# Tuning a Minibinder Against a Bacterial Sugar Phosphatase

The target is D,D-heptose 1,7-bisphosphate phosphatase, a bacterial enzyme. Its site for the binder spans loops and adjoining helices, where nonpolar side chains lie among charged ones.

Target sequence: MNTAIFLDRDGVIIEDTHLLTKPTEISIPEGVPQALQRMKAAGFRLIVVSNQAVVARGMLSEHGVERINAKIASLLEKAGGPQLDGSYFCPHHPNSTLAAYRVNCKCRKPQPGLLLRAAQDHNVHLTASFMIGDRITDIVAGAKAHCRTILIQTGKHLAPPIETVEPLDETIQPDYICADLGMAVKWILDQTP

Starting minibinder, 63 residues: MTFAEYQDSLTDEELDEVWRETGRLLAEKFGDGSNSYENSLDTEEGREEFKKRFREVAERLRQ

Co-folded model of the target and the binder:
């Protein structure tokens, strides 16, 4: 079985711009390509898992999300980063005015569905894998998938949680808290003597 | 045609220009003096106004 590092997109591998729909405003934070390369060199699968409620809000199609994600991958490679092994997103929101996306699904974080689907597709050993995010809903999703969890303090870790159908489990805490992805990868590598 | 489908019909360059101009127009209407339109997109009213202006801007740029 493979080991993976699951990564939130916004605030983790790209700068969070509130509502990313402009492909030309994608910004790769300093150090991210190098951190991702170190993870890849250590043998981890790199899999992005994101909520993209912009689809449920009618502001972007699923194809539009895929175009943005492809551009992110291209920019990472141009900056010396690795190829990503997978990218998964949830287009749903329970309050969507679009019937196709008004779904109480299992894939919208804090539900673990994206991680579980990726693990099946990539033959991932979840208990040997990690989830990195900048919101508590990422940590809960990772914990529910039995991954070790890392919270990056981008300021969004203090924001009110995204709307959820059920209350978040407030007893779930990240396994590690750090300032950026470089510190996260250093901690991950220190966990494997 | 839905708004999302309409956006798919635009090139990346068209999207960038139309989004920028639409955002400027919304900032004039809903802005707090910072020229930020992003907070207006948290409401249905703001999103609907954005979609309306987006189509108007895109049509003008393609003429």
């Amino acid at each position: 079985m493979n080991t993976a590092i699951f990564l939130d997109r916004d605030g983790v591998i790209i700068e969070d711009t509130h509502l990313l729909t402009k492909p030309t405003e994608i910004s790769i934070p300093e150090g991210v390509p190098q951190a991702l390369q170190r993870m890849k060199a250590a043998g981890f699968r790199l899999i992005v898992v994101s909520n993209q409620a912009v689809v449920a809000r009618g502001m972007l199609s699923e194809h539009g999300v895929e175009r943005i994600n492809a551009k992110i991958a291209s920019l990472l490679e141009k900056a010396g980063g690795p190829q990503l092994d997978g990218s998964y997103f949830c287009p749903h929101h329970p309050n969507s005015t679009l019937a196709a996306y008004r779904v109480n699904c299992k894939c919208r974080k804090p539900q673990p569905g994206l991680l579980l689907r990726a693990a099946q597709d990539h033959n991932v050993h979840l208990t040997a894998s990690f989830m990195i995010g900048d919101r508590i809903t990422d940590i809960v999703a990772g914990a529910k998938a039995h991954c070790r969890t890392i919270l990056i303090q981008t300021g969004k870790h203090l924001a009110p949680p995204i709307e959820t159908v059920e209350p978040l489990d407030e007893t779930i805490q990240p396994d590690y808290i750090c300032a950026d992805l470089g510190m996260a990868v250093k901690w991950i590598l220190d966990q494997t003597p | 045609m839905t708004f999302a489908e309409y956006q798919d019909s635009l090139t990346d360059e068209e999207l960038d220009e139309v989004w920028r101009e639409t955002g400027r127009l919304l900032a004039e209407k809903f802005g707090d003096g910072s020229n930020s339109y992003e907070n207006s997109l948290d409401t249905e009213e703001g999103r609907e106004e954005f979609k309306k202006r987006f189509r108007e801007v895109a049509e003008r740029l393609r003429q």

Initially, binder helices 1 and 4 meet the region around target M59, while helices 2 and 3 face the target stretch from H18 to T24. All structures and interface effects described here are computed predictions, not measurements. Each mutant is made from, and compared with, the best design so far, called the parent.

## Mutant 1

Helix 1 takes A to S at position 4 and D to I at 8. A4 rests against target S61; D8 hydrogen-bonds to that serine and touches target H63. The predicted effect is negative, and no reliable pose emerges. Losing the hydrogen bond may contribute.

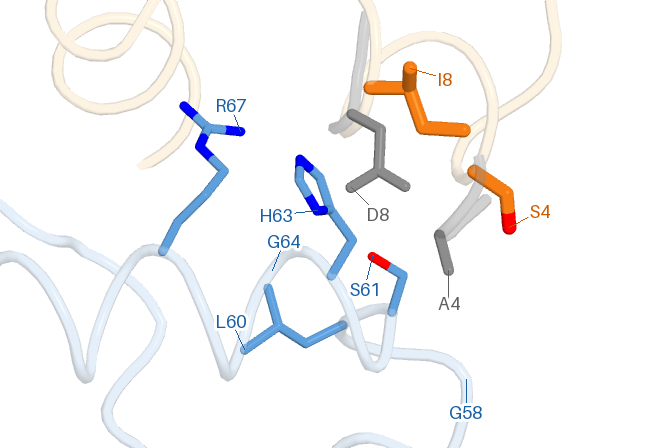
Replacements A to S at 4 and D to I at 8 on the parent's pose, with old side chains gray, new ones orange and target residues, including S61 and H63, blue. Only one of the repeated predictions is pictured each time, with dashes for its possible hydrogen bonds; the text counts only contacts that most of the models share.

## Mutant 2

The replacement is Y to F at position 37, in helix 3, where tyrosine hydrogen-bonds to target K22. It is predicted to be neutral, so the parent stays. Phenylalanine lacks the hydroxyl and makes no lasting contact, suggesting that the bond contributes little.

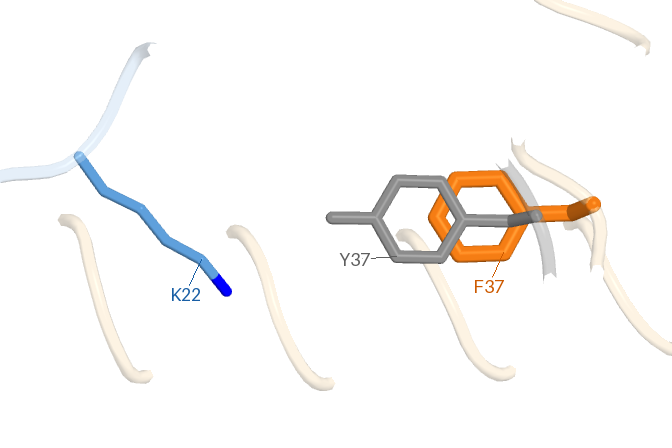
Y to F at 37, with target K22.

## Mutant 3

This mutant combines D to A at position 16, E to S at 38, D to E at 42 and E to D at 44. D16 and D42 hydrogen-bond to target T24 and H18, respectively; the glutamates graze the target. The modelled interface deteriorates. Placement becomes uncertain, perhaps because those bonds are disturbed.

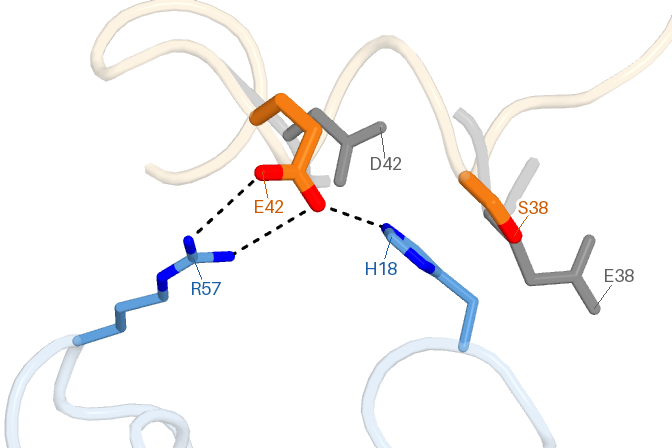
D to E at 42 and E to S at 38, with target H18 and R57.

## Mutant 4

The replacements are F to L at position 3, D to A at 8 and Y to R at 37. The original residues contact target M59, S61 and K22, respectively. The combination is predicted to be deleterious, with no dependable pose. As in mutant 1, removing the D8 carboxylate is a possible cause.

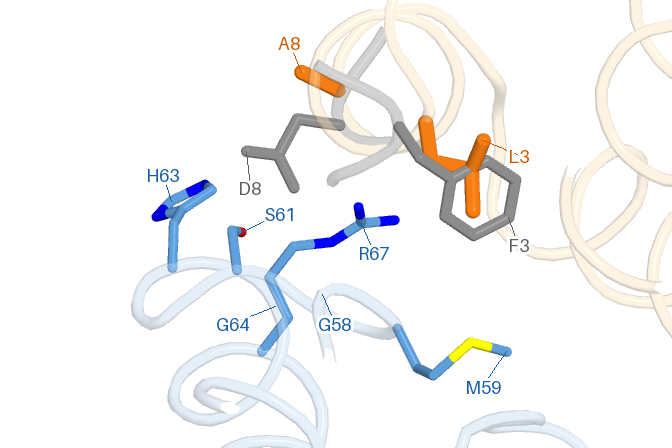
D to A at 8 and F to L at 3 on the parent's pose, with target M59 and S61.

## Mutant 5

In helix 4, K to N at position 51 replaces a lysine that brushes target R57, G58 and M59. The predicted effect is negative, and the binder's position becomes unclear. Such light contacts do not readily explain the loss.

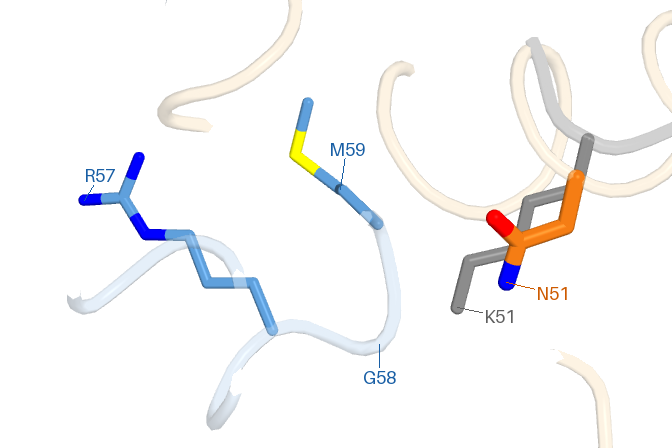
K to N at 51, with target R57, G58 and M59.

## Mutant 6

Here D to P at position 12 accompanies E to R at 38 and E to G at 44. D12 forms a salt bridge with target R67; the glutamates skim target H18 and T97. The modelled interface deteriorates and has no settled arrangement. Proline cannot keep the bridge, and both it and glycine may unsettle helices.

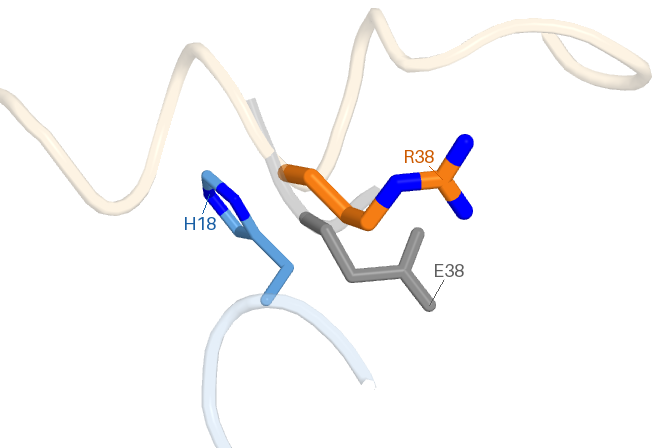
E to R at 38 on the parent's pose, with target H18.

## Mutant 7

In helix 1, A to L at position 4 enlarges the side chain resting against target S61. The predicted effect is strongly positive, and this mutant becomes the parent.

L4 packs against target L60, probably burying nonpolar surface beyond alanine's reach. Binder W19 also meets that leucine, the T11 backbone bonds to target R67, and D16 pairs with target K71. D42 loses its bond to target H18. A single replacement can thus reorganize distant contacts.

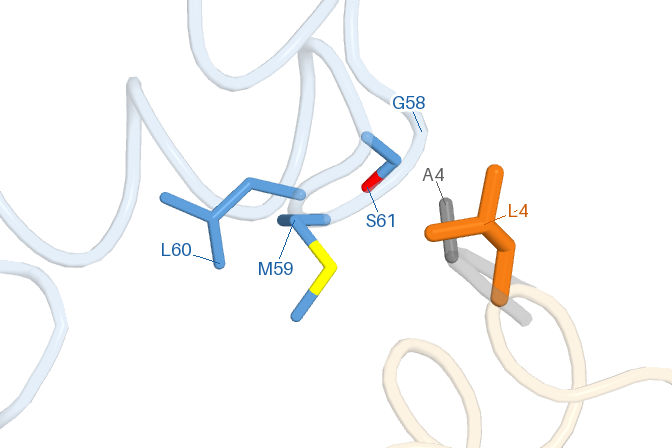
A to L at 4, with target L60 and S61.

## Mutant 8

The replacements are L to W at position 10, T to Q at 11, L to M at 15 and K to M at 51. Loop residues L10 and T11 bond through their backbones to target R67; the others make marginal contact. The modelled interface deteriorates sharply, leaving no trustworthy pose. Larger side chains may distort the loop.

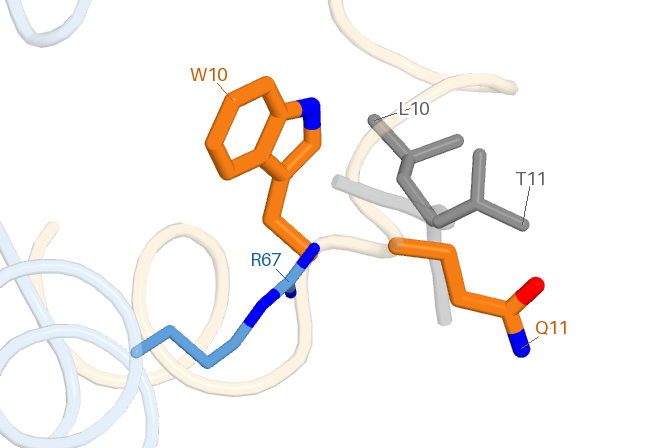
L to W at 10 and T to Q at 11 on the parent's pose, with target R67.

## Mutant 9

This mutant pairs F to Y at position 3 with W to E at 19, in helix 2. F3 lies against target M59. W19 touches target T21, K22, P23 and L60, and bonds to the threonine's backbone. The pair is predicted to be beneficial and is carried forward.

Y3 keeps the packing and adds a hydrogen bond to the target M59 backbone. E19 bonds to target T21 and forms a salt bridge with target K22, although near the like-charged target E25. The binder shifts: D16 also pairs with target K22 and D42 regains target H18, while Q7, L10 and T11 lose hydrogen bonds. Either replacement, or both, could explain the gain.

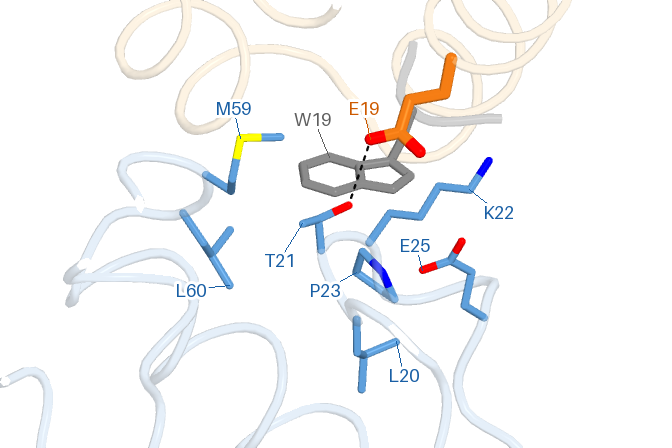
W to E at 19, with target T21, K22 and E25.

## Mutant 10

The replacements are D to A at position 16, E to D at 19 and R to F at 47. Both acids pair with target K22, while R47 lies against target R57 and M59. The predicted effect is strongly negative, with the pose unresolved. Removing one acid and shortening the other plausibly weakens the charge pairing.

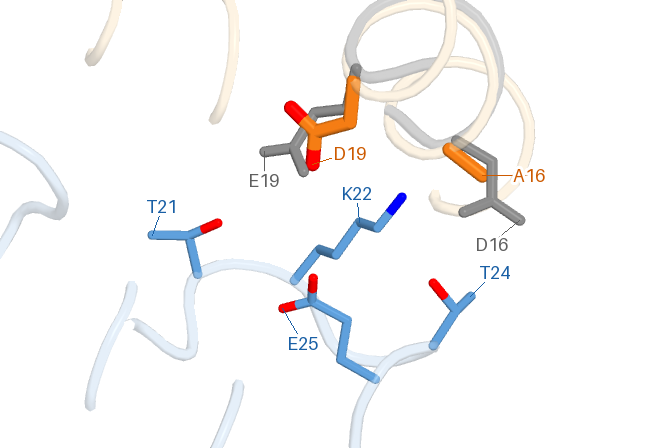
E to D at 19 and D to A at 16 on the parent's pose, with target K22 and T24.

## Mutant 11

Here D to Y at position 8 joins E to N at 38, E to Q at 44 and R to Q at 47. D8 bonds to target S61, E38 touches target H18, E44 grazes target T97, and R47 meets target R57 and M59. The modelled interface deteriorates greatly, and placement is unreliable. Tyrosine may be too bulky, or the arginine's packing may be missed.

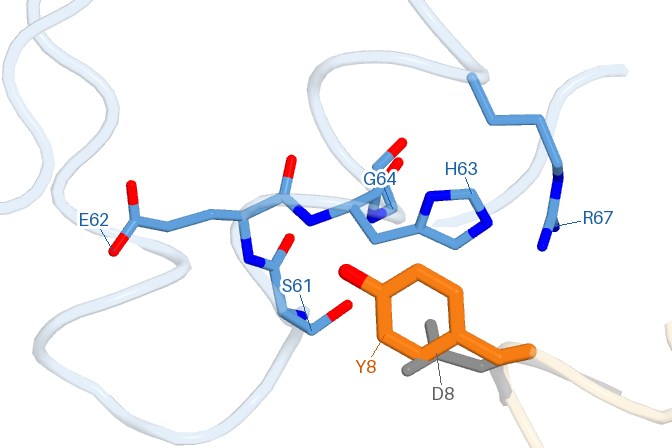
D to Y at 8 on the parent's pose, with target S61 and H63.

## Mutant 12

This mutant carries Y to W at position 3, E to D at both 19 and 38, and R to E at 47. The parent's residues contact target M59, K22, H18 and R57, respectively. The set is predicted to be strongly deleterious and yields no clear pose. Charge reversal beside target R57 looks attractive, but lost packing or shortened acids may outweigh any benefit.

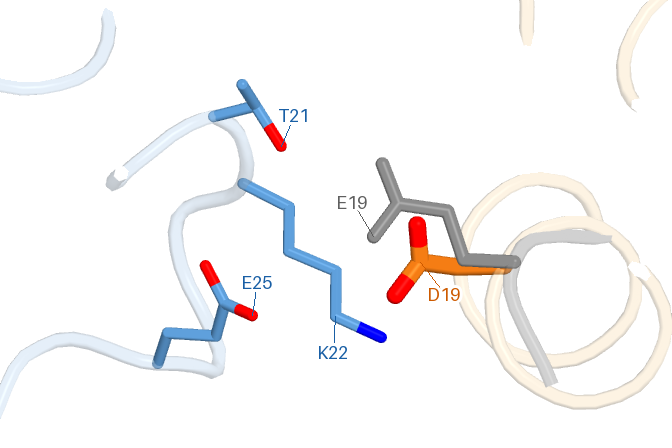
E to D at 19 on the parent's pose, with target T21, K22 and E25.

## Mutant 13

The replacements are Q to H at position 7, E to K at 38 and E to A at 49. The Q7 backbone bonds to target R67, E38 leans on target H18, and E49 has no persistent partner. The modelled interface improves, giving a new parent.

H7 adds a hydrogen bond to the target T21 backbone. K38 bonds to the backbone of target H18 and L19 and forms a salt bridge with target E25, which glutamate would repel. Elsewhere, D12 pairs with target R67 and L41 reaches target M59. The added polar contacts probably help, though their contributions cannot be separated.

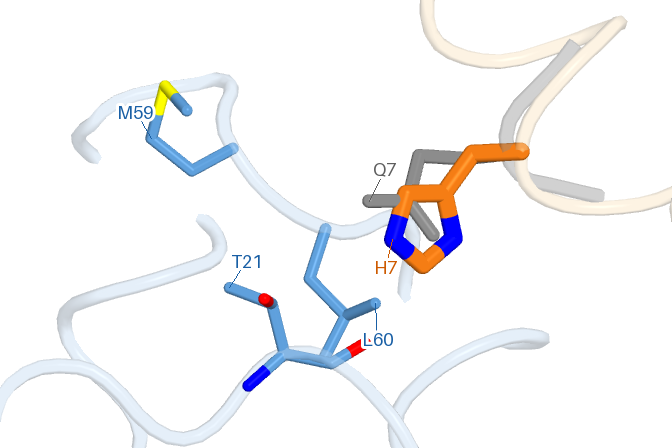
Q to H at 7, with target T21, M59 and L60.

## Mutant 14

This mutant combines H to L at position 7, D to A at 12, D to M at 42 and F to L at 50. The first three residues make polar contacts with target T21, R67 and H18; F50 sits against target M59. The predicted effect is strongly negative, without a credible pose. The likely reason is that nonpolar side chains cannot replace those polar links.

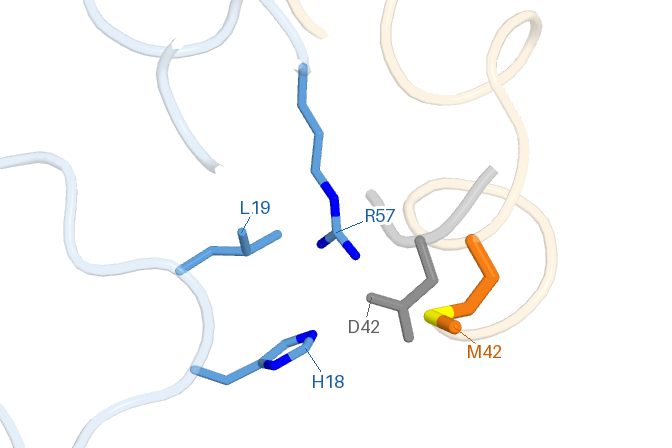
D to M at 42 on the parent's pose, with target H18, L19 and R57.

## Mutant 15

The replacements are Y to S at position 3, H to S at 7, T to W at 11 and D to L at 42. Y3, H7 and D42 hydrogen-bond to target M59, T21 and H18; T11 brushes target R67. The modelled interface deteriorates markedly, and its geometry is uncertain. The serines are probably too short, and leucine's side chain cannot hydrogen-bond.

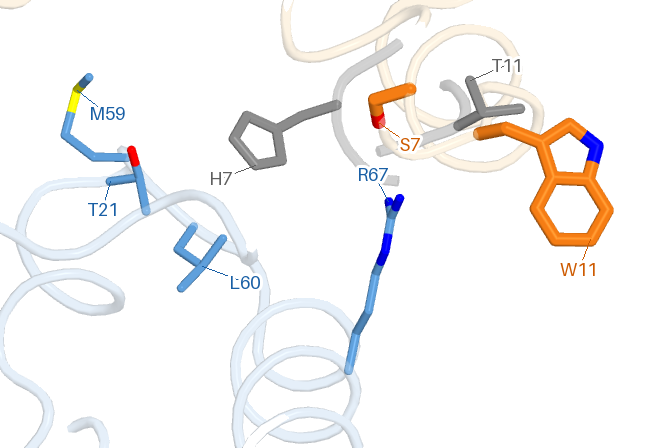
T to W at 11 and H to S at 7 on the parent's pose, with target T21 and R67.

## Mutant 16

Helix 2 takes G to K at position 23 and E to V at 28; helix 3 takes Y to F at 37 and N to K at 39. N39 grazes target H18, and the others lack stable contacts. The predicted effect is positive, and all four are kept.

No new residue steadily touches the target, and H7 and K38 each lose a backbone bond, so contacts do not explain the gain. Replacing glycine might stabilize helix 2.

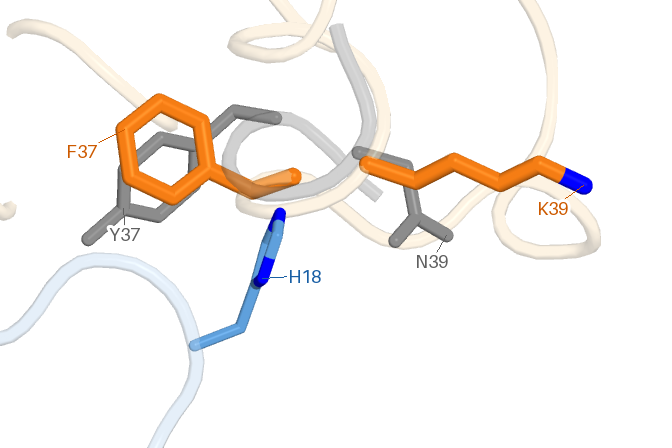
N to K at 39 and Y to F at 37, with target H18.

## Mutant 17

Here L to A at position 4 accompanies L to Q at 10 and E to M at 44. L4 presses against target L60, while L10 and E44 skim target R67 and T97. The combination is predicted to be strongly deleterious, with no well-defined pose. Lost leucine packing at position 4 would agree with mutant 7, although that replacement is not isolated here.

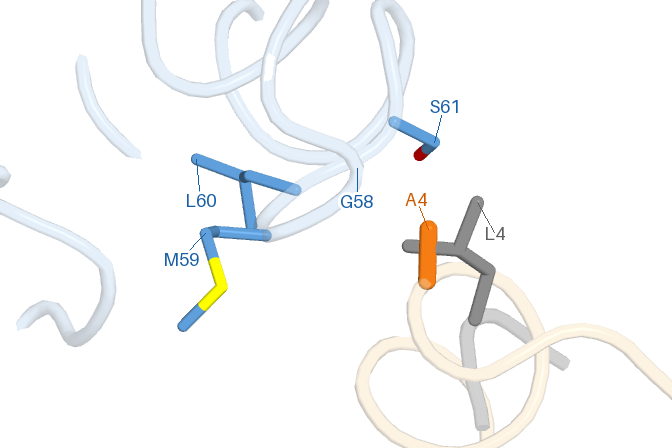
L to A at 4, with target L60 and S61.

## What the target wants from a binder

The best design is mutant 16, which also inherits the replacements of mutants 7, 9 and 13. Its interface is confidently modelled and predicted to be far better than the starting one.

Final sequence: MTYLEYHDSLTDEELDEVERETKRLLAVKFGDGSNSFKKSLDTEEGREAFKKRFREVAERLRQ

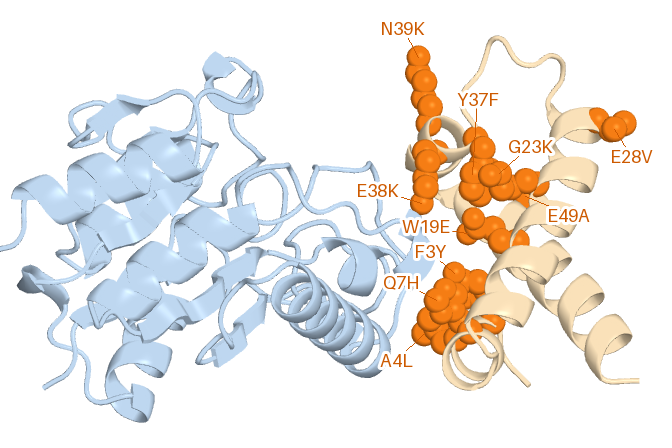
The final complex, with the target pale blue, the binder pale orange and side chains that differ from the start as orange spheres.

The predictions favor a nonpolar center around target M59 and L60. Leucine at binder position 4 has the clearest support, having helped on its own. Binder Y3, L41, F50 and the long side chains of R47 and K51 surround the methionine.

Around this center, they favor complementary polar groups. Binder Y3, H7 and K38 hydrogen-bond to the target backbone, and K38 also pairs with target E25. Acids suit position 8 for target S61, 12 for target R67, 16 and 19 for target K22, and 42 for target H18. These preferences are less certain, because they come from combined replacements.

The predictions disfavor asparagine at position 51 and combinations that shrink position 4, remove those acids, shorten E19, replace R47 or crowd the loop at positions 10 and 11.